The target is a colicin D immunity protein domain-containing protein from Nocardiaceae.

Target sequence: MTKHQISVEAMLSQYRELIEAFVQEEISADDFETNFIRIFTNDKSQMPGSEFIILENLFFDVGDYVSDPVLRDSPEDLSGEQLRERAAVTYSKLFGLE

Starting nanobody, numbered sequentially along the chain: QVQLQESGGGLVQAGGSLRLSCAASGIIISNLPMAWYRQTPGKQRERIAIIARLGSTYYVDSVKGRFTISRDDAKNTMYLQMNSLIPEDTAVYYCNLKRYDDLQAYSFWGRGTQVTVSS

Modelled complex:
């Protein structure tokens, strides 16, 4: 593995268990939101590339998530189920047949 | 006070091109994550392109290869170059900026600009 690939794998390792747990319904969308924001905003291993942009896209999805259905009044708002669907796509793109 | 102002929308024939601008004031946009969304009436607002904090870009399949997101840090402005337009691209286009701290993400939105693609 190149030095770049080792760094990308170190970055991704911080997200794998969290995203997997959410996709498998082991944690709630609220718990996923809280933990993903904390990890993503504190991640000093972030580096430009296709893997980072996939994580950034999920960060936008998390930002569009609104927990309370009564408060879901903007046309971009995601439900918890919709967020889980987005996370499943992310998991497949980053971790695939693993 | 953070403000985002879209411009460059309008009416264009299919196959044509437009460039949208999102001028920012009250915040320096360099190295902030930004995106373009679009919405047709009665539909959910769709994110179609992202420019990440570190400069990488992402596009949904329906616009990949036709649209290009970019920004000019000197002008504090983000752009969306739209080529090979089709009637299905007709929508209001919105720019979005995320800023965050350790605990929260904050969204800022423009007011939108209408793009209409005639056949």
């Amino acid at each position: 593995m190149t030095k770049h690939q080792i760094s990308v794998e170190a970055m991704l390792s911080q997200y794998r268990e969290l995203i997997e747990a959410f996709v498998q319904e082991e944690i709630s969308a609220d718990d996923f939101e809280t933990n993903f924001i904390r990890i993503f905003t504190n991640d000093k291993s972030q580096m430009p590339g296709s893997e980072f942009i996939i994580l950034e896209n999920l960060f936008f999805d998390v930002g569009d998530y609104v927990s309370d259905p009564v408060l879901r009044d903007s046309p971009e708002d995601l439900s918890g189920e919709q967020l889980r669907e987005r996370a499943a796509v992310t998991y497949s793109k980053l971790f695939g047949l693993e | 006070q953070v403000q985002l102002q879209e411009s460059g929308g309008g009416l264009v024939q299919a196959g044509g091109s437009l460039r949208l601008s999102c001028a920012a004031s009250g915040i320096i946009i360099s190295n902030l994550p930004m995106a373009w969304y679009r919405q047709t009436p009665g539909k959910q607002r769709e994110r179609i392109a992202i420019i990440a904090r570190l400069g990488s870009t992402y596009y949904v399949d329906s616009v990949k290869g036709r649209f290009t997101i970019s920004r000019d840090d000197a002008k504090n402005t983000m752009y969306l170059q739209m080529n090979s337009l089709i009637p299905e691209d007709t929508a209001v286009y919105y720019c979005n900026l995320k800023r965050y701290d350790d605990l929260q993400a904050y969204s800022f939105w423009g007011r939108g600009t209408q793009v209409t693609v005639s056949s």

All structures and binding outcomes here are computed predictions, not measurements.

Following p.Asp102Asn, predicted binding to the target is essentially unaltered. Asp102, in the binder's CDR3 loop, hydrogen-bonds to target Thr41 through its backbone, whereas the neutral asparagine only grazes that area. Neither the bond nor the charge seems to matter much, and the starting design remains the parent sequence.

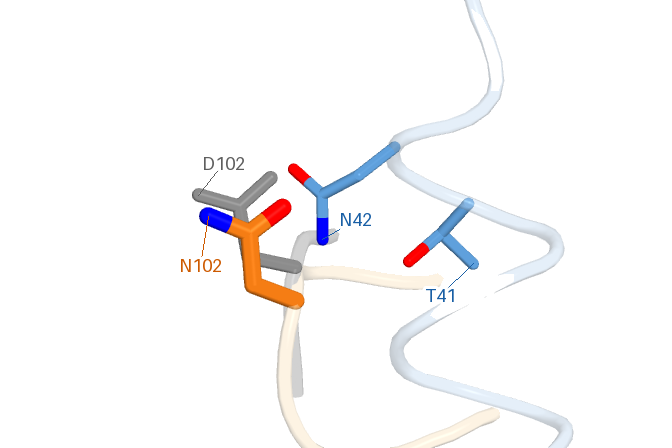
The p.Asp102Asn edit near target Thr41 and Asn42, with the old side chain gray, the new one orange and target residues blue. Here and below, any dashes link polar atoms that lie close in one sampled model; the text follows the consensus of the predictions, so the two can differ.

With p.Leu54Lys + p.Leu103Asp in place, the binder is predicted to roughly match the parent sequence. It sits differently, however. Leu54 in CDR2 rests against target Gln46, Met47, Pro48 and Phe52, while Lys54 instead reaches target Ser74 and Asp77. In CDR3, Asp103 forms a salt bridge with target Lys93. The new charges find partners in another pose without a net gain, and neither edit is kept.

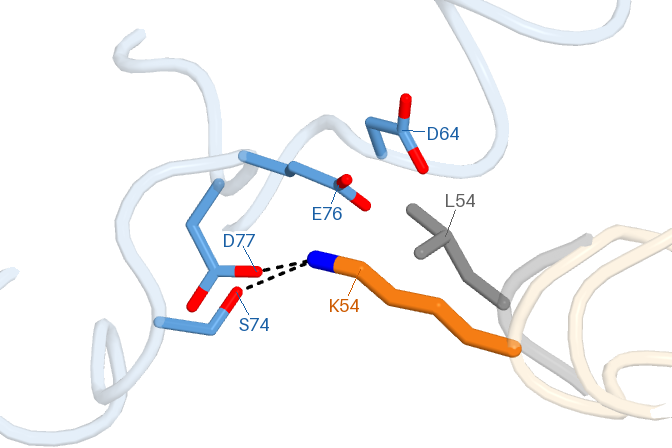
The p.Leu54Lys edit near target Ser74 and Asp77, with the old binder laid onto the new pose.

In models of the complex, the p.Ala52Ile variant binds less favorably than the parent sequence. Ala52 in CDR2 lies against target Phe52 and Glu56. Isoleucine also reaches target Phe60, but contacts slip elsewhere, including that of binder Tyr37 with target Asp64. The larger side chain probably shifts the binder, so alanine stays.

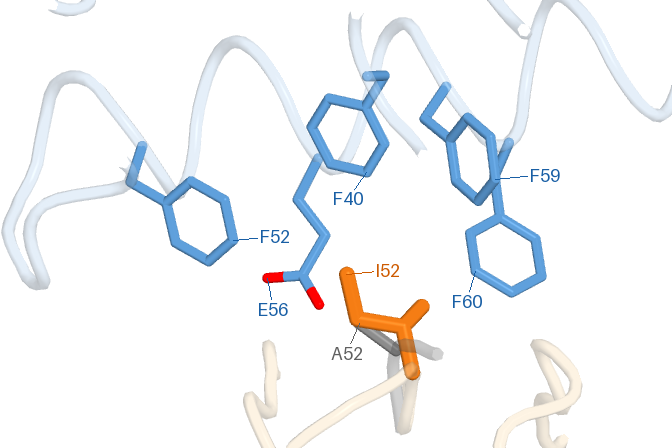
The p.Ala52Ile edit near target Phe52, Glu56 and Phe60, with the old binder laid onto the new pose.

The p.Ile50Ser + p.Ser56Gln variant is expected to bind less strongly than the parent sequence. Both edits are in CDR2. Shrinking Ile50 gives up target Asn57 and leaves less nonpolar surface to cover Phe60, while Gln56 trades target Ile53 for Pro48 and Phe52. The binder's framework also loses contacts around target Pro75 and Asp77. Either edit could be responsible, and both are dropped.

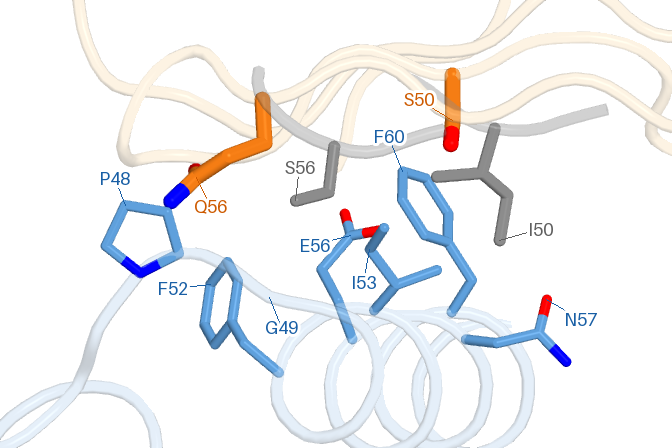
The p.Ile50Ser + p.Ser56Gln edits among target Pro48, Phe52, Ile53, Asn57 and Phe60.

The p.Ser56Asp edit makes the modelled binder bind the target better. Serine touches only target Ile53. Aspartate keeps that contact, adds Pro48 and Gly49 in the neighboring target loop, and hydrogen-bonds to the Gly49 backbone. A short carboxylate is well suited to accepting a bond from an exposed backbone NH, which likely explains the gain. This variant becomes the parent sequence.

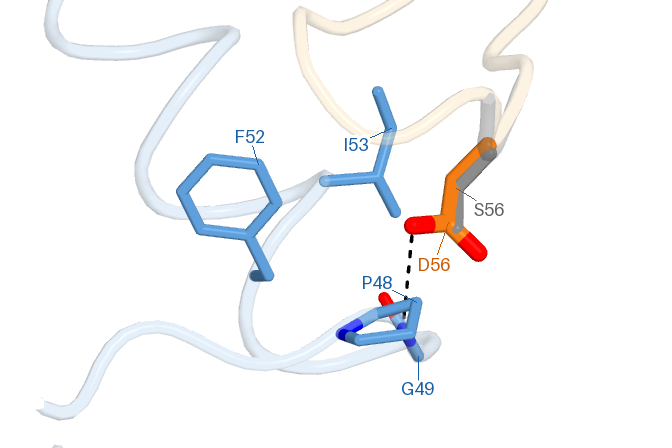
The p.Ser56Asp edit beside target Pro48, Gly49 and Ile53.

Following p.Pro33Arg, predicted binding is sharply reduced. Pro33 in CDR1 sits against target Glu56 and Phe60. Arginine might look like a partner for the glutamate, but no reliable binding arrangement emerges. Its long, charged side chain probably cannot fit where the compact proline does, and proline stays.

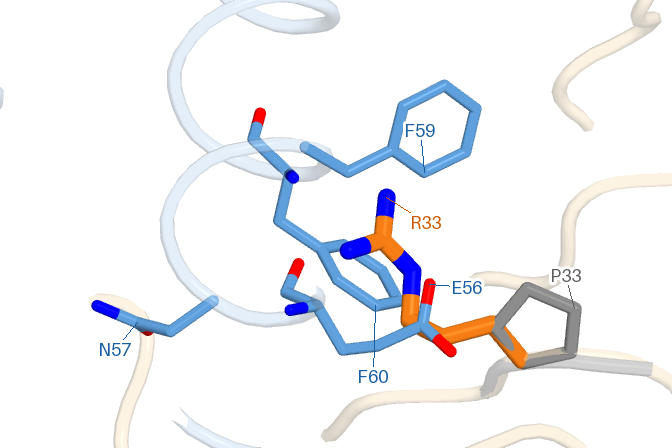
The p.Pro33Arg edit near target Glu56 and Phe60, with the variant laid onto the earlier design's pose.

With p.Ile50Trp in place, the binder is predicted to fall far short of the parent sequence. Tryptophan meets the same target residues as isoleucine: Ile53, Asn57 and Phe60. Yet binder Tyr37 loses target Glu76, and binder Lys98 loses Phe59. The large ring may prop the surfaces apart, and the edit is set aside.

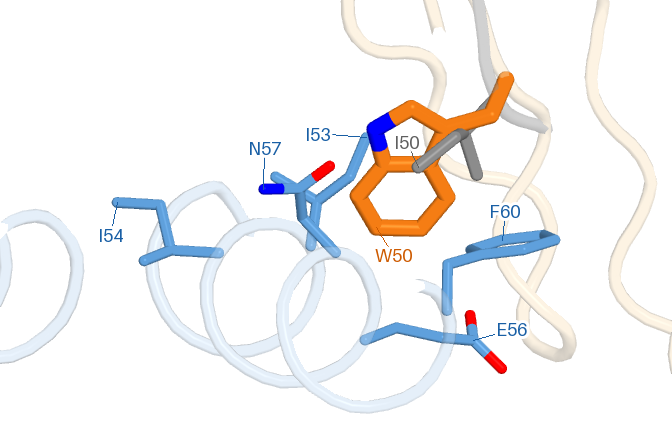
The p.Ile50Trp edit against target Ile53, Asn57 and Phe60.

In models of the complex, the p.Leu54Lys + p.Lys98Gln variant binds far less favorably than the parent sequence. It has no dependable pose. One edit puts a charge on the largely nonpolar patch around target Pro48 and Phe52. The other removes the CDR3 lysine that lies along target Phe59 and Phe60 and forms a salt bridge with Asp64. Lys54 was tolerated earlier, which casts suspicion on Gln98, but that was in a different pose and combination. Neither is kept.

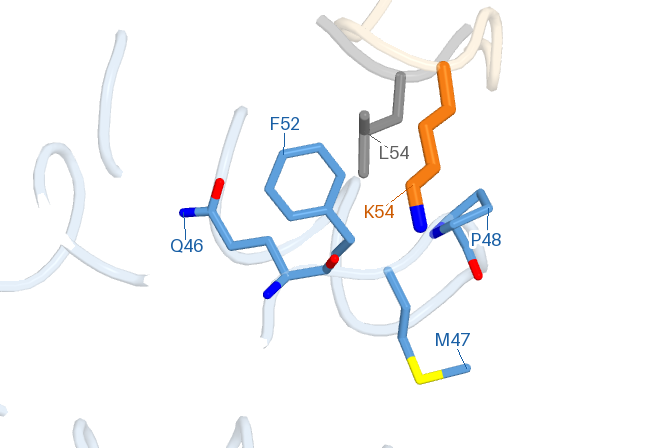
The p.Leu54Lys edit near target Gln46, Met47, Pro48 and Phe52, with the variant laid onto the earlier design's pose.

For p.Arg53Tyr + p.Tyr100His, predicted binding is weaker than that of the parent sequence. Arg53 in CDR2 hydrogen-bonds to target Gln46 and, through its backbone, to Glu56, whereas tyrosine finds no lasting partner. His100 in CDR3 preserves the old contacts with target Thr41 and Phe59. Losing the arginine looks the likelier cause, though it is not tested alone, and both edits are discarded.

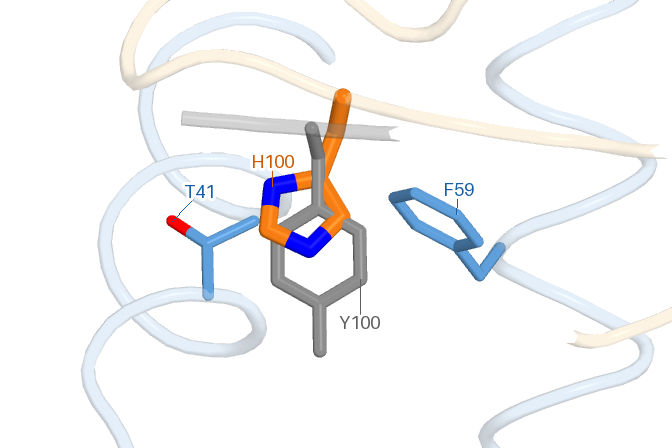
The p.Tyr100His edit beside target Thr41 and Phe59.

The p.Leu54Tyr + p.Leu103Tyr edits make little difference to expected binding. Tyr54 covers most of the leucine's patch on the target but misses Met47, and Tyr103, like the leucine before it, only brushes the target near Ile37. The extra aromatic surface finds little new to cover, so the parent sequence stands.

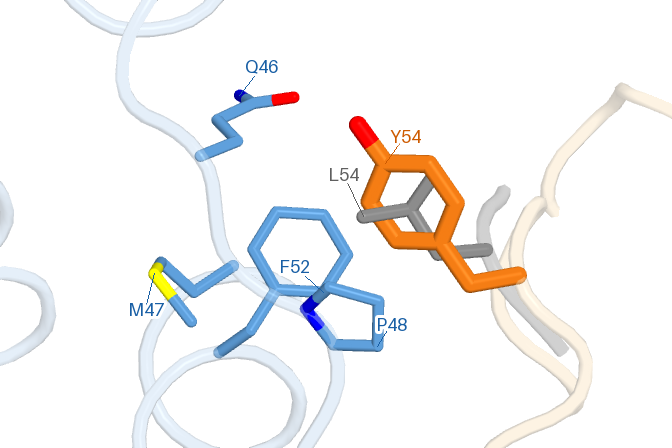
The p.Leu54Tyr edit near target Gln46, Met47, Pro48 and Phe52.

Following p.Ala52Ser, predicted binding is enhanced. Serine touches target Phe52 and Glu56 just as alanine does, so the contacts do not explain the gain. A small hydroxyl group may simply suit this partly polar spot better than a bare methyl or a bulky isoleucine. Ser52 joins Asp56 in the parent sequence.

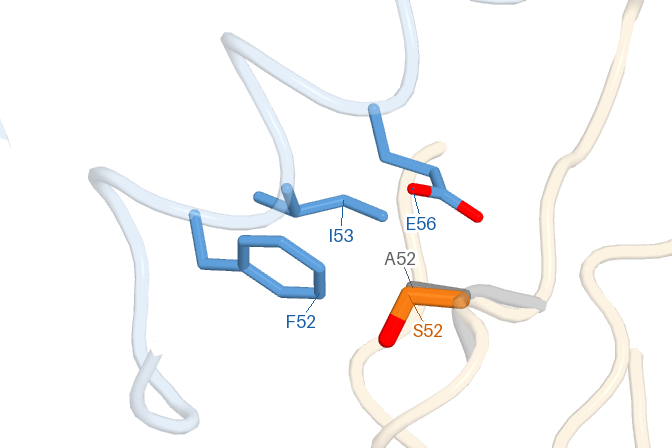
The p.Ala52Ser edit beside target Phe52 and Glu56.

With p.Asp56Ala + p.Leu103Ile in place, the binder is predicted to underperform the parent sequence by a wide margin. Alanine cannot make the hydrogen bond to target Gly49 and hardly reaches that loop, and the binder's neighboring Ser52 and Leu54 lose contacts too. Residue 103 stays at the fringe either way, so the missing aspartate is the more plausible cause. Both edits are dropped.

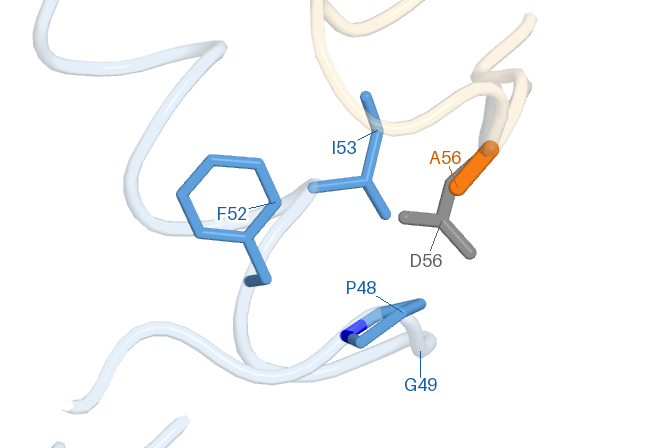
The p.Asp56Ala edit near target Pro48, Gly49 and Ile53.

In models of the complex, the p.Ile50Phe + p.Tyr58Ile variant binds much less favorably than the parent sequence. Phe50 trades target Asn57 for Glu56, and Ile58, also in CDR2, loses Asn57 as well. Binder Tyr37 and Lys98 shed contacts much as they did with Trp50. That echo suggests an aromatic ring is too bulky at position 50, although Ile58 may contribute. The parent sequence is unchanged.

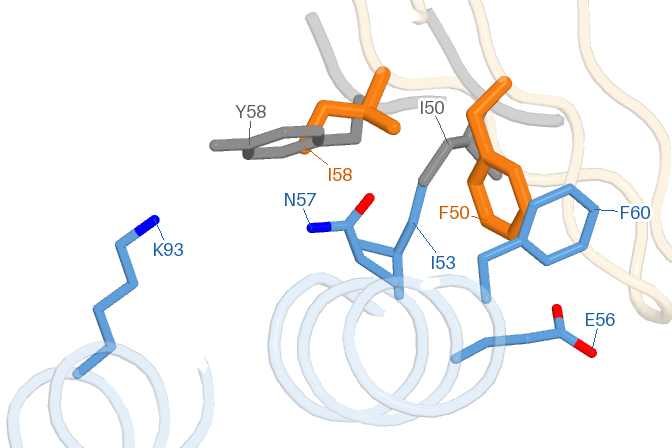
The p.Ile50Phe + p.Tyr58Ile edits among target Ile53, Glu56, Asn57 and Phe60.

The p.Tyr100Thr + p.Ala105Met variant is expected to bind more strongly than the parent sequence. In CDR3, the smaller Thr100 keeps target Thr41 but releases Phe59. Where Ala105 touched only Phe59, the flexible methionine spreads across target Ile37, Phe59, Val62 and Gly63. Binder Arg53 also swaps its bond to target Gln46 for a salt bridge with Glu56. Fuller coverage of a hydrophobic patch is a plausible explanation, but the edits cannot be credited separately. Both are carried forward.

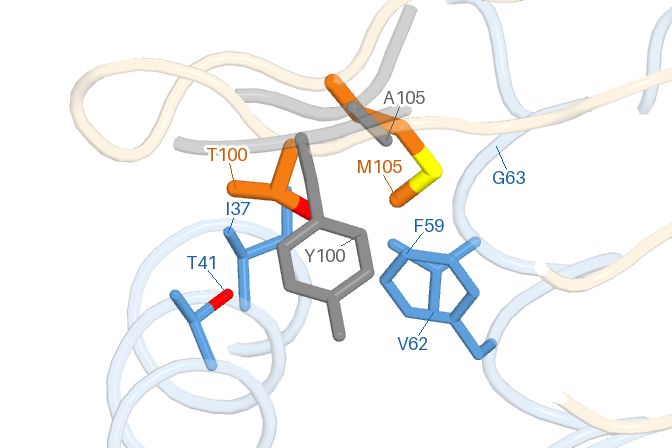
The p.Tyr100Thr + p.Ala105Met edits against target Ile37, Thr41, Phe59, Val62 and Gly63.

The p.Asp56Trp edit makes the modelled binder bind the target worse. Tryptophan still lies against target Pro48 and Gly49, but loses Ile53 and the backbone hydrogen bond, and binder Arg53 loses its salt bridge to Glu56. Bulk seems a poor substitute for a well-placed polar group, so aspartate stays.

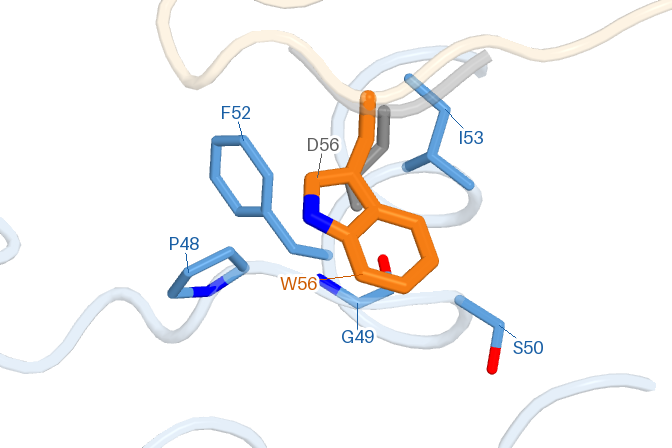
The p.Asp56Trp edit near target Pro48, Gly49 and Ile53.

Following p.Tyr58His, predicted binding is about the same. Binder Tyr58 touches target Ile53 and now hydrogen-bonds to Lys93, while histidine keeps only the Ile53 contact. The bond to the flexible lysine apparently adds little. With no gain, the edit is not adopted.

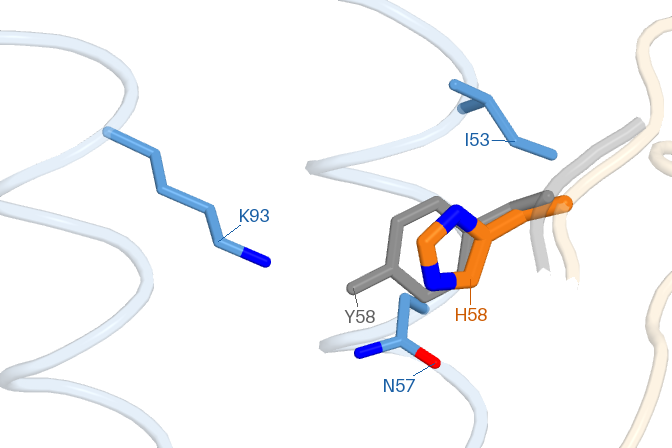
The p.Tyr58His edit near target Ile53 and Lys93.

With p.Ser52Thr in place, the binder is predicted to perform about as well as the parent sequence. Threonine keeps target Phe52 and Glu56 and adds Ile53, while binder Ile50 loses its touch on Ile53. The position seems to tolerate an extra methyl group on a small hydroxyl-bearing side chain. Serine is retained.

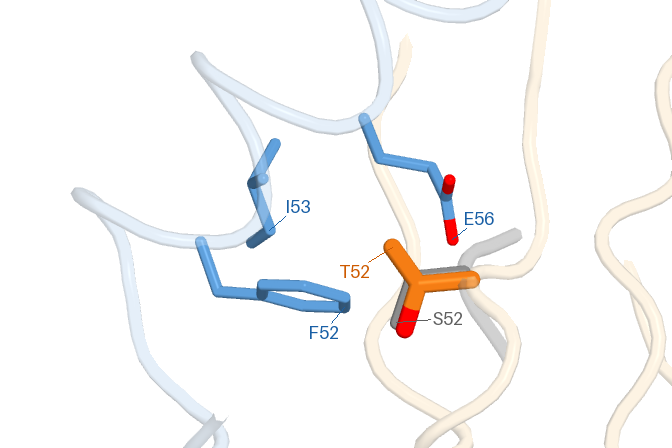
The p.Ser52Thr edit beside target Phe52, Ile53 and Glu56.

In models of the complex, the p.Pro33Thr + p.Asp56Thr variant binds less favorably than the parent sequence. Thr33 gains a hydrogen bond to target Glu56 but loses Phe59, and Thr56 loses target Pro48 and the bond to Gly49. The result fits the other replacements of Asp56, though the loss of proline may share the blame. Neither edit is kept.

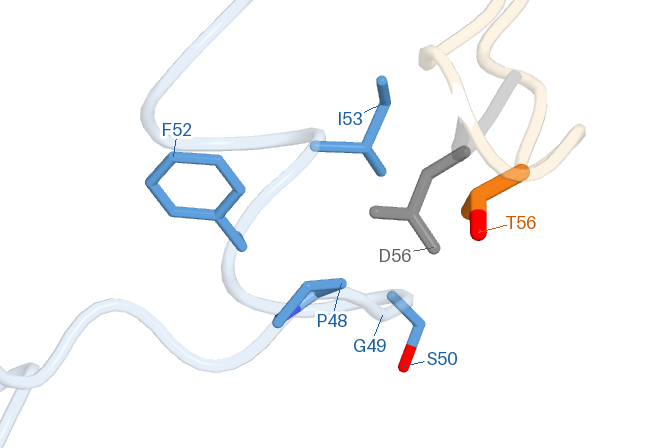
The p.Asp56Thr edit near target Pro48, Gly49 and Ile53.

For p.Leu54Phe + p.Asp101Pro, predicted binding is stronger than that of the parent sequence. Phe54 covers the leucine's whole patch of target Gln46, Met47, Pro48 and Phe52, including the methionine that tyrosine missed. Residue 101 has no lasting contact before or after, but proline may stiffen CDR3, and binder Thr100 now reaches target Ile37 and Phe59. Binder Arg53 also regains its bond to Gln46. Either edit could account for the gain, and both are kept.

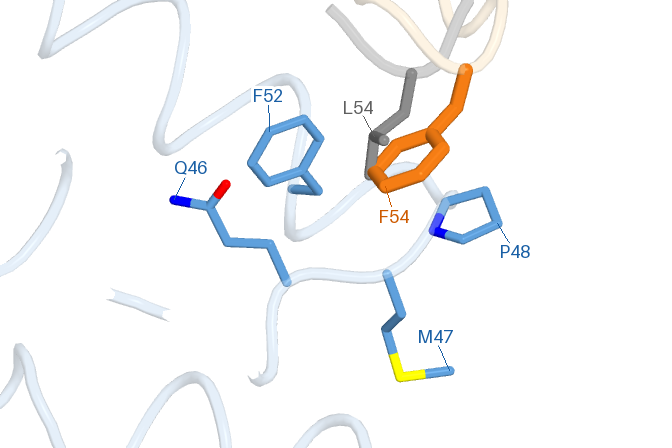
The p.Leu54Phe edit against target Gln46, Met47, Pro48 and Phe52.

The best design overall carries p.Ala52Ser + p.Leu54Phe + p.Ser56Asp + p.Tyr100Thr + p.Asp101Pro + p.Ala105Met. It is predicted to bind far better than the starting nanobody, with a confidently modelled interface.

Final sequence: QVQLQESGGGLVQAGGSLRLSCAASGIIISNLPMAWYRQTPGKQRERIAIISRFGDTYYVDSVKGRFTISRDDAKNTMYLQMNSLIPEDTAVYYCNLKRTPDLQMYSFWGRGTQVTVSS

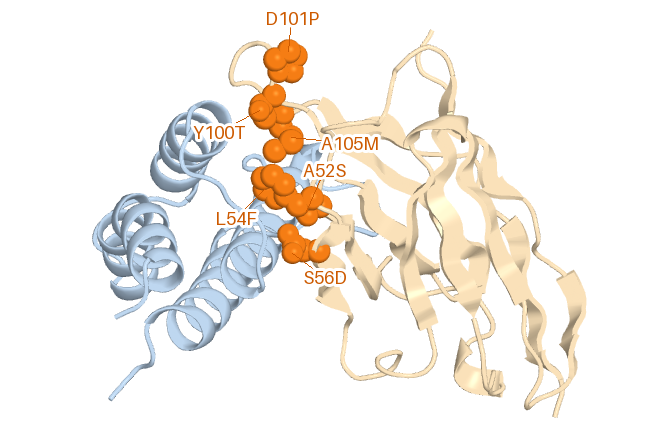
The whole final complex, with the target pale blue, the binder pale orange and the side chains that differ from the start shown as orange spheres.

The predictions favor a binder that covers the target's Phe59 and Phe60 region closely without crowding it. Binder Pro33 and Ile50 lie against Phe60, while Met105, introduced alongside Thr100, extends over the hydrophobic patch of Ile37, Phe59 and Val62. Next to this, the target's acidic residues pair with basic ones on the binder: Asp61 with Arg47, Asp64 with Arg47 and Lys98, and Glu76 with Arg45. Of these, only Lys98 was edited, and never alone.

In CDR2, the models favor a small hydroxyl-bearing residue at position 52 and an aspartate at 56 to bond with the backbone of target Gly49, the two gains traced to single edits. The best design also keeps Arg53 and places a nonpolar side chain at 54, over target Pro48 and Phe52. Binder position 102 appears forgiving, as does histidine at 58. The predictions argue against arginine at 33, aromatic rings at 50, isoleucine at 52 and giving up Asp56.